# Substitutions in a nanobody against PqqA binding protein

Our target is PqqA binding protein from Pseudomonadota.

Target sequence: MGPDVIPTFASTHRLQWEEAQDCHVILYPEGMVKLNPTSAEILQQCDGEKDVKTIIEDLQKKYSGADLEEDILKFLEVAHGNGWIRTK

Starting nanobody, numbered sequentially along the chain: EVQLLESGGGEVQPGGSLRLSCAASGFTFRIAVMSWYRQAPGKQREWVSTIYMFGGTEYAESVKGRFTISRDNAKNTLYLQMSSLRAEDTAVYYCARGDLFINAEDQSEDDLVWGQGTLVTVKP

Predicted structure:
């Protein structure tokens, strides 16, 4: 996934805080996925406005400049392969 | 093909220490949600600990403060450092790969990928 690509959720999928579950969830037509905190944090960046480069930079700032580029790219590839996110 | 191969089990005195290893292959280890489980004789398999891709960890209450989960992404290896071992820690310990996105505790055991197990015996 290139650095200028802008990820967003597919029209069939929505990220939401679910108070009854005390976690973020992905809602889709067949059900719900309860997210672990790290997955939720990355997916919250997929807003249709930030490109991949900016997402990586923002998360690396949050984790004190840790080198997360490969981790985030691999994560986004899996989410895209699942059909959860799409790119512009 | 996904493979998980545990090692480092053995006999140890109460209060002793062991480090378990799990060599992983066939998947992108660095982003995987990895867990340890254990099964004592005659009991159901129980969750021990999980490590997430940015290093976040969770532990079963019975092992908090005594066990440390860690990972080495360069070697594709998961570790469990066990200390202050007790007789109740005697079990076969299993490495497991879970779903990338959800907590290990929310995953069905049928959906996990399991290693072969390594036996830890804490002498009475």

Every structure here is predicted, and every verdict on binding is computed from those models rather than measured.

## 1. R30->Y/F101->Y

We begin with R30->Y/F101->Y, which is predicted to be very harmful. In the starting nanobody, R30 of CDR1 forms a salt bridge with target D71, while F101 of CDR3 sits against target S39, F75, V78, A79 and W84. The mutant loses a charge, adds a hydroxyl to a largely hydrophobic contact, and cannot be placed reliably. Either substitution could be responsible. The starting design remains the incumbent, our best so far.

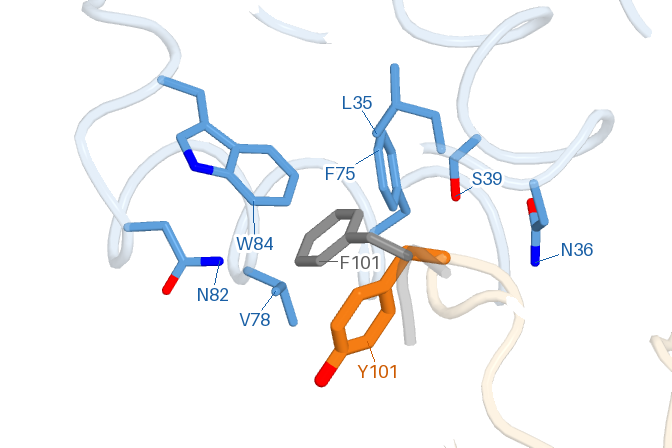
F101->Y, with the old side chain gray, the new one orange, and target residues including F75, V78 and W84 blue. Here and below, any dashes link polar atoms that lie close in one sampled model; only those that persist from model to model count as bonds in the text.

## 2. F101->Y

Take F101->Y alone, and predicted affinity is lower, again without a trustworthy pose. The hydrophobic patch around target F75 and W84 probably accommodates the hydroxyl poorly. The drop is smaller than for the pair, suggesting that replacing binder R30 also carries a cost.

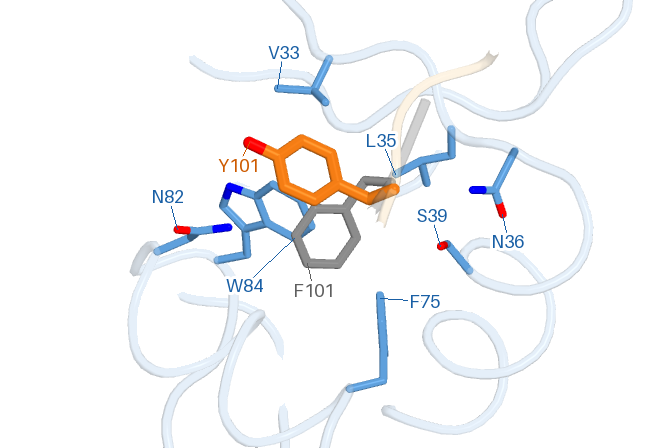
F101->Y beside target N36, S39, F75 and W84.

## 3. I102->V

One residue along, I102->V is predicted to improve binding. The isoleucine only grazes target V33, K34 and N36, whereas the valine's backbone hydrogen-bonds to N36. Perhaps the smaller side chain lets CDR3 settle closer. This mutant becomes the incumbent.

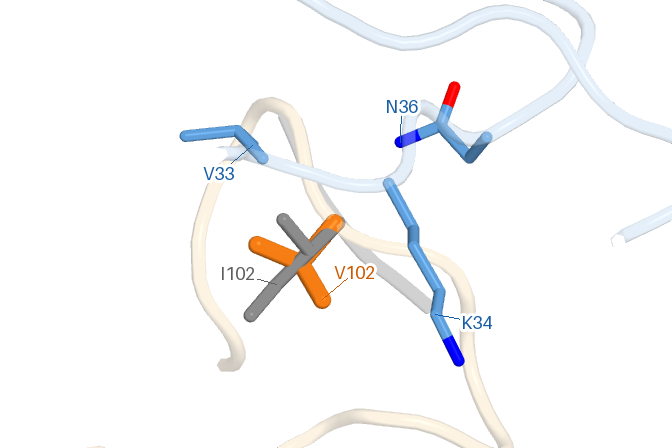
I102->V near target V33, K34 and N36.

## 4. V33->I

In the nanobody's CDR1, V33->I is predicted to impair binding. Both side chains merely brush target N36, but two contacts disappear elsewhere: binder Y52 leaves target P37, and binder V102 loses its hydrogen bond to N36. The extra carbon may displace its neighbours, so we keep valine.

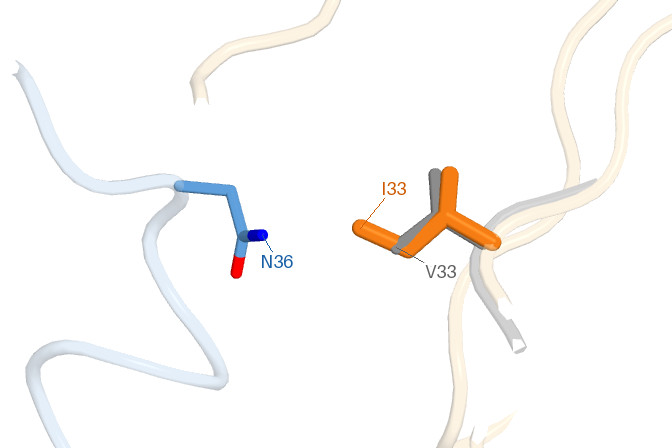
Binder V33->I beside target N36.

## 5. F101->N

F101->N gives a far poorer predicted binder. The phenylalanine rests on target F75, V78, A79 and W84 while its backbone bonds to target N36; with asparagine, no dependable complex emerges. Together with the tyrosine result, this suggests that the site needs a large, entirely nonpolar side chain.

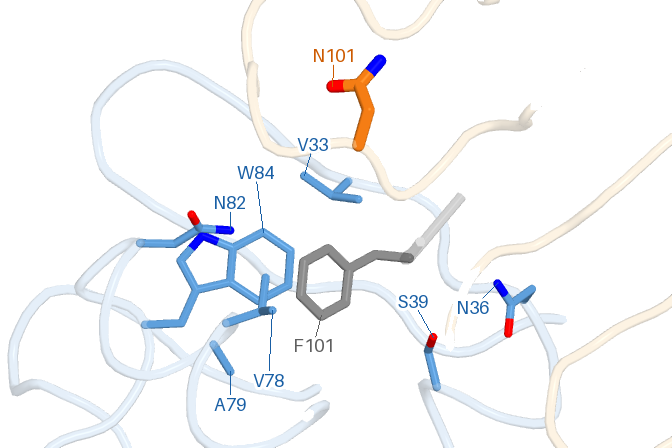
F101->N laid onto the earlier design's pose, among target N36, V78, A79 and W84.

## 6. E105->K

The charge reversal E105->K is predicted to be helpful. This CDR3 glutamate has no persistent partner, and the lysine only skims target Q21, so direct contacts explain little. The target is acidic overall, which makes longer-range electrostatics a possible cause. K105 joins V102 in the incumbent.

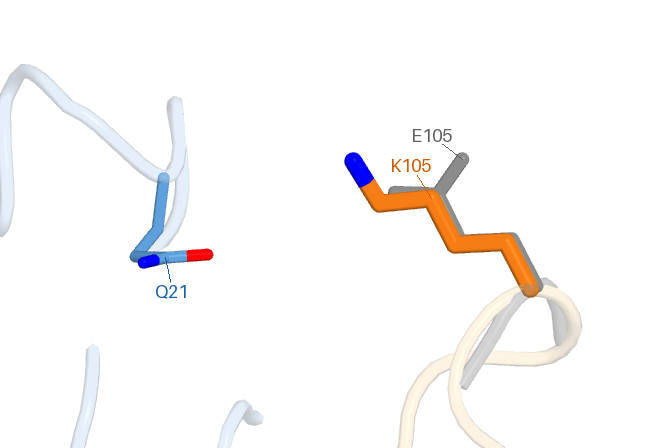
E105->K near target Q21.

## 7. N103->D

N103->D is predicted to be harmless, with no real gain. Both residues pair backbone to backbone with target K34. The aspartate gives up a hydrogen bond to the target L35 backbone and contact with N36, leaning on K34 instead, and binder M53 loses a backbone hydrogen bond to target T38. Attraction to the lysine may offset these losses. The incumbent keeps N103.

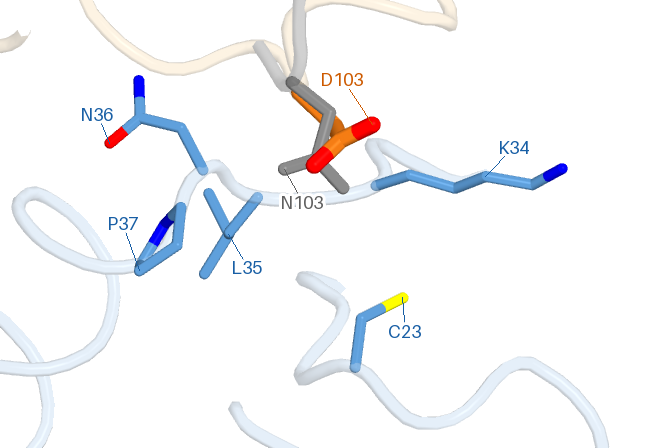
N103->D alongside target K34, L35 and N36.

## 8. T28->W/L100->T

Now two loops change together, and T28->W/L100->T is predicted to be advantageous. Binder T28 touches only target K74; the tryptophan keeps that contact, extends along the helix to E70 and hydrogen-bonds to D71. At binder position 100, threonine lets go of target V78 but retains contact with F75 and the backbone bonds to N36 and S39. Binder F101 gains contact with target S39, while binder R30 loses contact with target E70.

The broad indole is a tempting explanation, but we cannot separate the two substitutions. Both enter the incumbent.

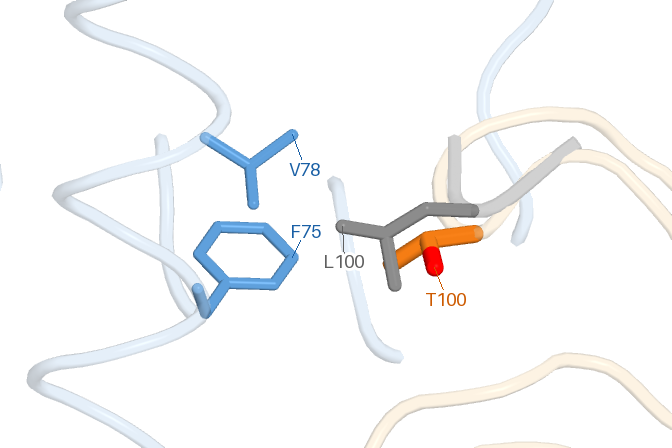
L100->T beside target F75 and V78.

## 9. Y52->Q

In CDR2, Y52->Q is predicted to be severely damaging. The tyrosine lies against target N36 and P37, and glutamine keeps only N36. Aromatic rings stack well on proline, and a flexible amide is probably a poor replacement for that flat surface.

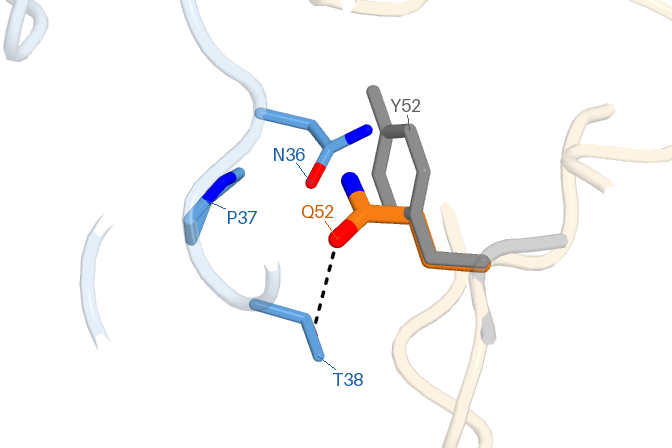
Y52->Q next to target N36, P37 and T38.

## 10. V102->I

The reversion V102->I leaves predicted affinity about the same. This time both residues make the backbone hydrogen bond to target N36, so valine's earlier advantage seems to depend on the surrounding sequence. We stay with V102.

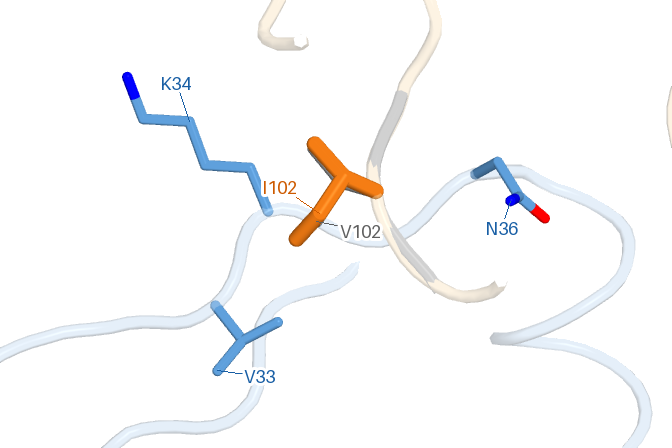
V102->I near target V33, K34 and N36.

## 11. F54->G

With F54->G, predicted affinity is much lower. This CDR2 phenylalanine nestles among target T38, I42, Y63, L68 and I72, and the glycine mutant has no convincing placement. Removing the ring presumably empties a mostly hydrophobic pocket, and glycine may also loosen the loop.

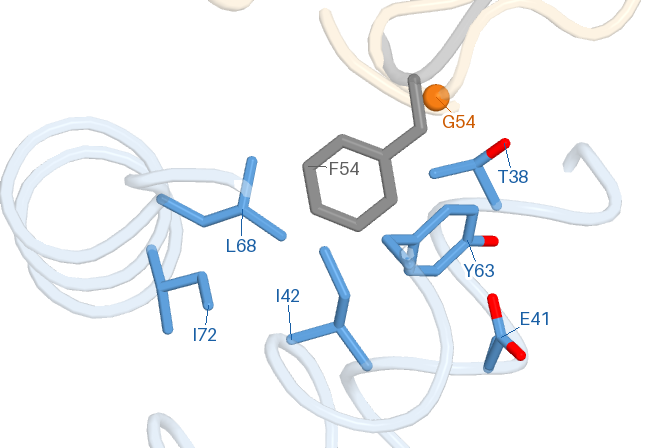
F54->G laid onto the earlier design's pose, with target T38, I42, Y63, L68 and I72.

## 12. Y52->H/V102->I

Y52->H/V102->I is predicted to impair binding greatly. Where tyrosine covers target N36 and P37, histidine makes only glancing contact with N36 and T38. Binder I102 keeps the backbone bond to target N36, and we have seen it tolerated alone in this incumbent. That points to the histidine, whose ring may be too small or too polar.

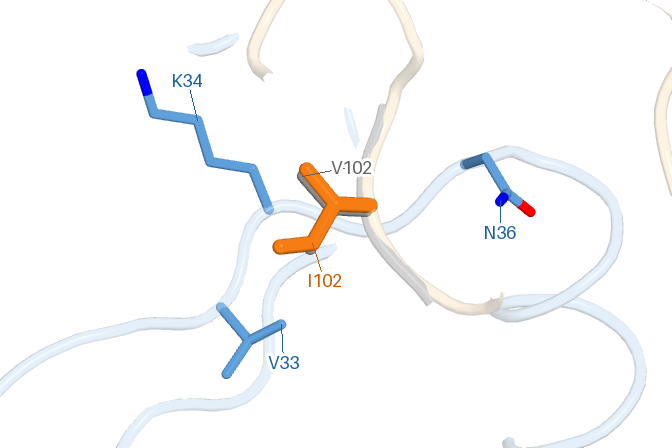
The V102->I substitution of this pair, with target V33, K34 and N36.

## 13. F54->Y

F54->Y adds a single hydroxyl and is predicted to be very harmful. The ring still meets target T38, I42, Y63 and L68 but no longer reaches I72, and binder M53 comes away from target F75. A plausible reading is that the hydroxyl keeps the ring from seating fully, shifting its neighbour too.

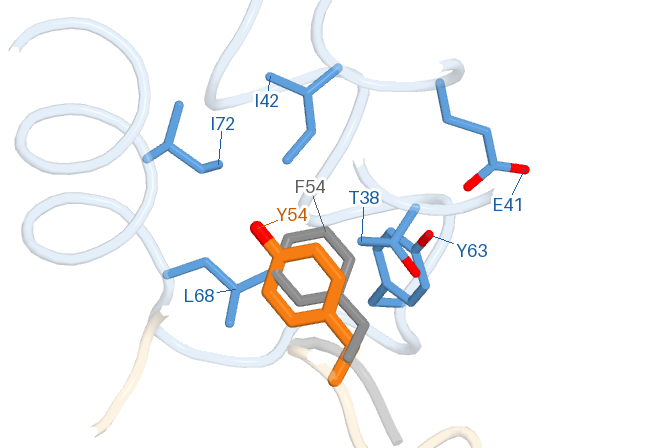
F54->Y among target T38, I42, Y63, L68 and I72.

## 14. F54->L/V102->G

The mutant F54->L/V102->G is a poorer predicted binder. Leucine holds on to target T38, Y63 and L68 but misses I42 and I72. Glycine preserves the backbone bond to target N36, yet binder N103 loses its backbone pairing with target K34. An underfilled pocket, a looser CDR3, or both could account for this.

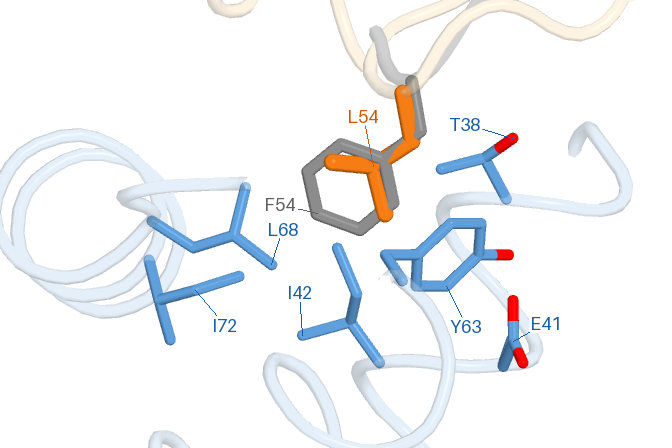
F54->L with target T38, I42, Y63, L68 and I72.

## 15. Y52->N

Predicted affinity is far lower for Y52->N. The ring that covers target N36 and P37 is gone, and the new pose is too uncertain for us to read its contacts. As with glutamine, an amide appears unable to stand in for tyrosine.

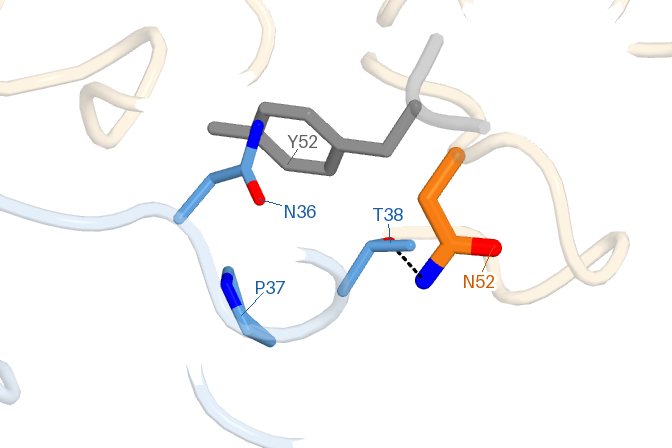
Y52->N beside target N36, P37 and T38.

## 16. T100->H

Back in CDR3, T100->H is predicted to be damaging. The backbone bonds to target N36 and S39 survive, but contact with F75 does not. Leucine and threonine both reach that ring, so histidine's shape or polarity may fit the space less well.

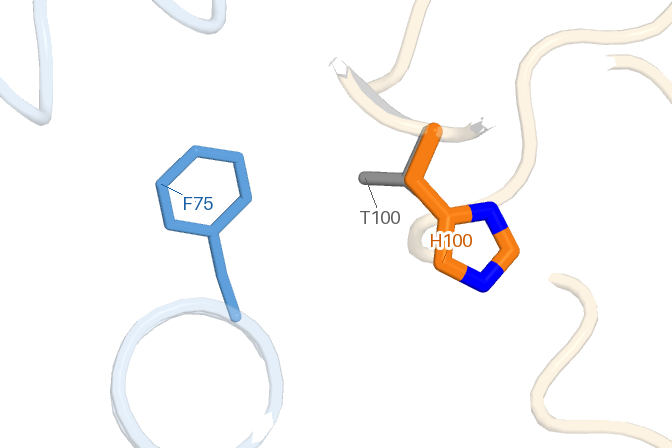
T100->H next to target F75.

## 17. Y52->R

Y52->R makes a much poorer predicted binder. Tyrosine's contacts with target N36 and P37 vanish, arginine finds no lasting partner, and binder W28 loses target E70. Even on an acidic target, a positive charge apparently cannot make up for a well-fitted ring.

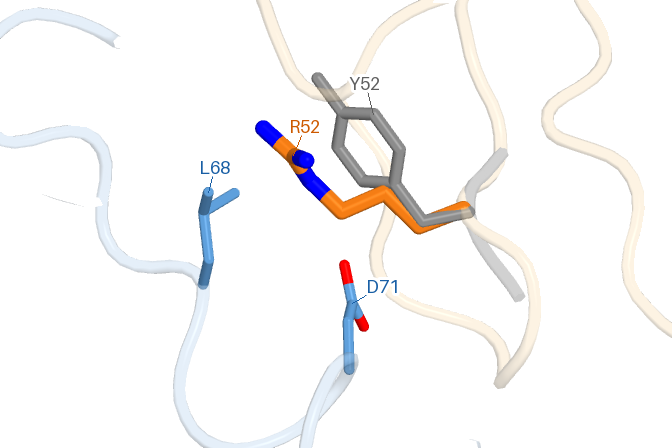
Y52->R, with the old binder laid onto the new pose and target L68 and D71 drawn.

## 18. W28->K/R30->K

W28->K/R30->K is predicted to impair binding. Binder K30 keeps arginine's contact and salt bridge with target D71 and adds a bridge to E70. Binder K28, however, touches only target K74, giving up tryptophan's contact with E70 and hydrogen bond to D71. The added salt bridge may not repay the lost indole, though neither substitution is tested alone. The incumbent stands.

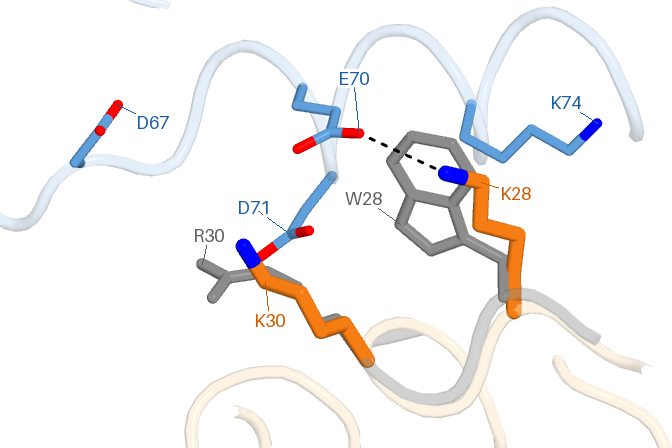
W28->K/R30->K facing target D67, E70, D71 and K74.

## The resulting design and what the target wants

Our best design is mutant 8, which carries T28->W/L100->T/I102->V/E105->K and is a far better predicted binder than the starting nanobody.

Its sequence: EVQLLESGGGEVQPGGSLRLSCAASGFWFRIAVMSWYRQAPGKQREWVSTIYMFGGTEYAESVKGRFTISRDNAKNTLYLQMSSLRAEDTAVYYCARGDTFVNAKDQSEDDLVWGQGTLVTVKP

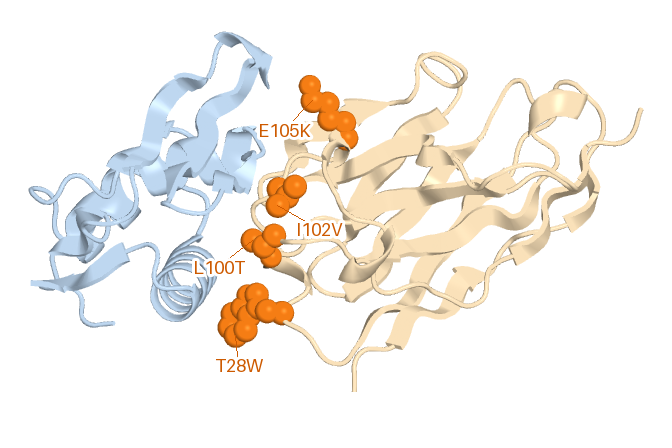
The whole final complex, with the target pale blue, the binder pale orange, and side chains that differ from the start as orange spheres.

So what should we take away? The predictions favor three aromatic anchors on the binder: F101 against target F75, V78, A79 and W84; F54 against target I42, Y63, L68 and I72; and Y52 over target N36 and P37. Every mutant that replaces one of them fares worse. Even tyrosine is disfavored at the two phenylalanine sites, as are glutamine, asparagine, histidine and arginine at position 52.

Around those anchors, the models favor a CDR3 whose backbone hydrogen-bonds to target K34, N36 and S39, with binder D106 forming a salt bridge to K34. They prefer threonine to histidine at binder position 100 and lysine to glutamate at 105. Valine or isoleucine serves at 102 in the final design, and aspartate is tolerated at 103 where it is tried.

In CDR1, the favored pair is W28 and R30, bringing a broad ring and a positive charge to the target helix around D71. The predictions argue against swapping both for lysine, and against enlarging binder V33 to isoleucine, a reminder that a residue making little contact can still affect those that carry the interface.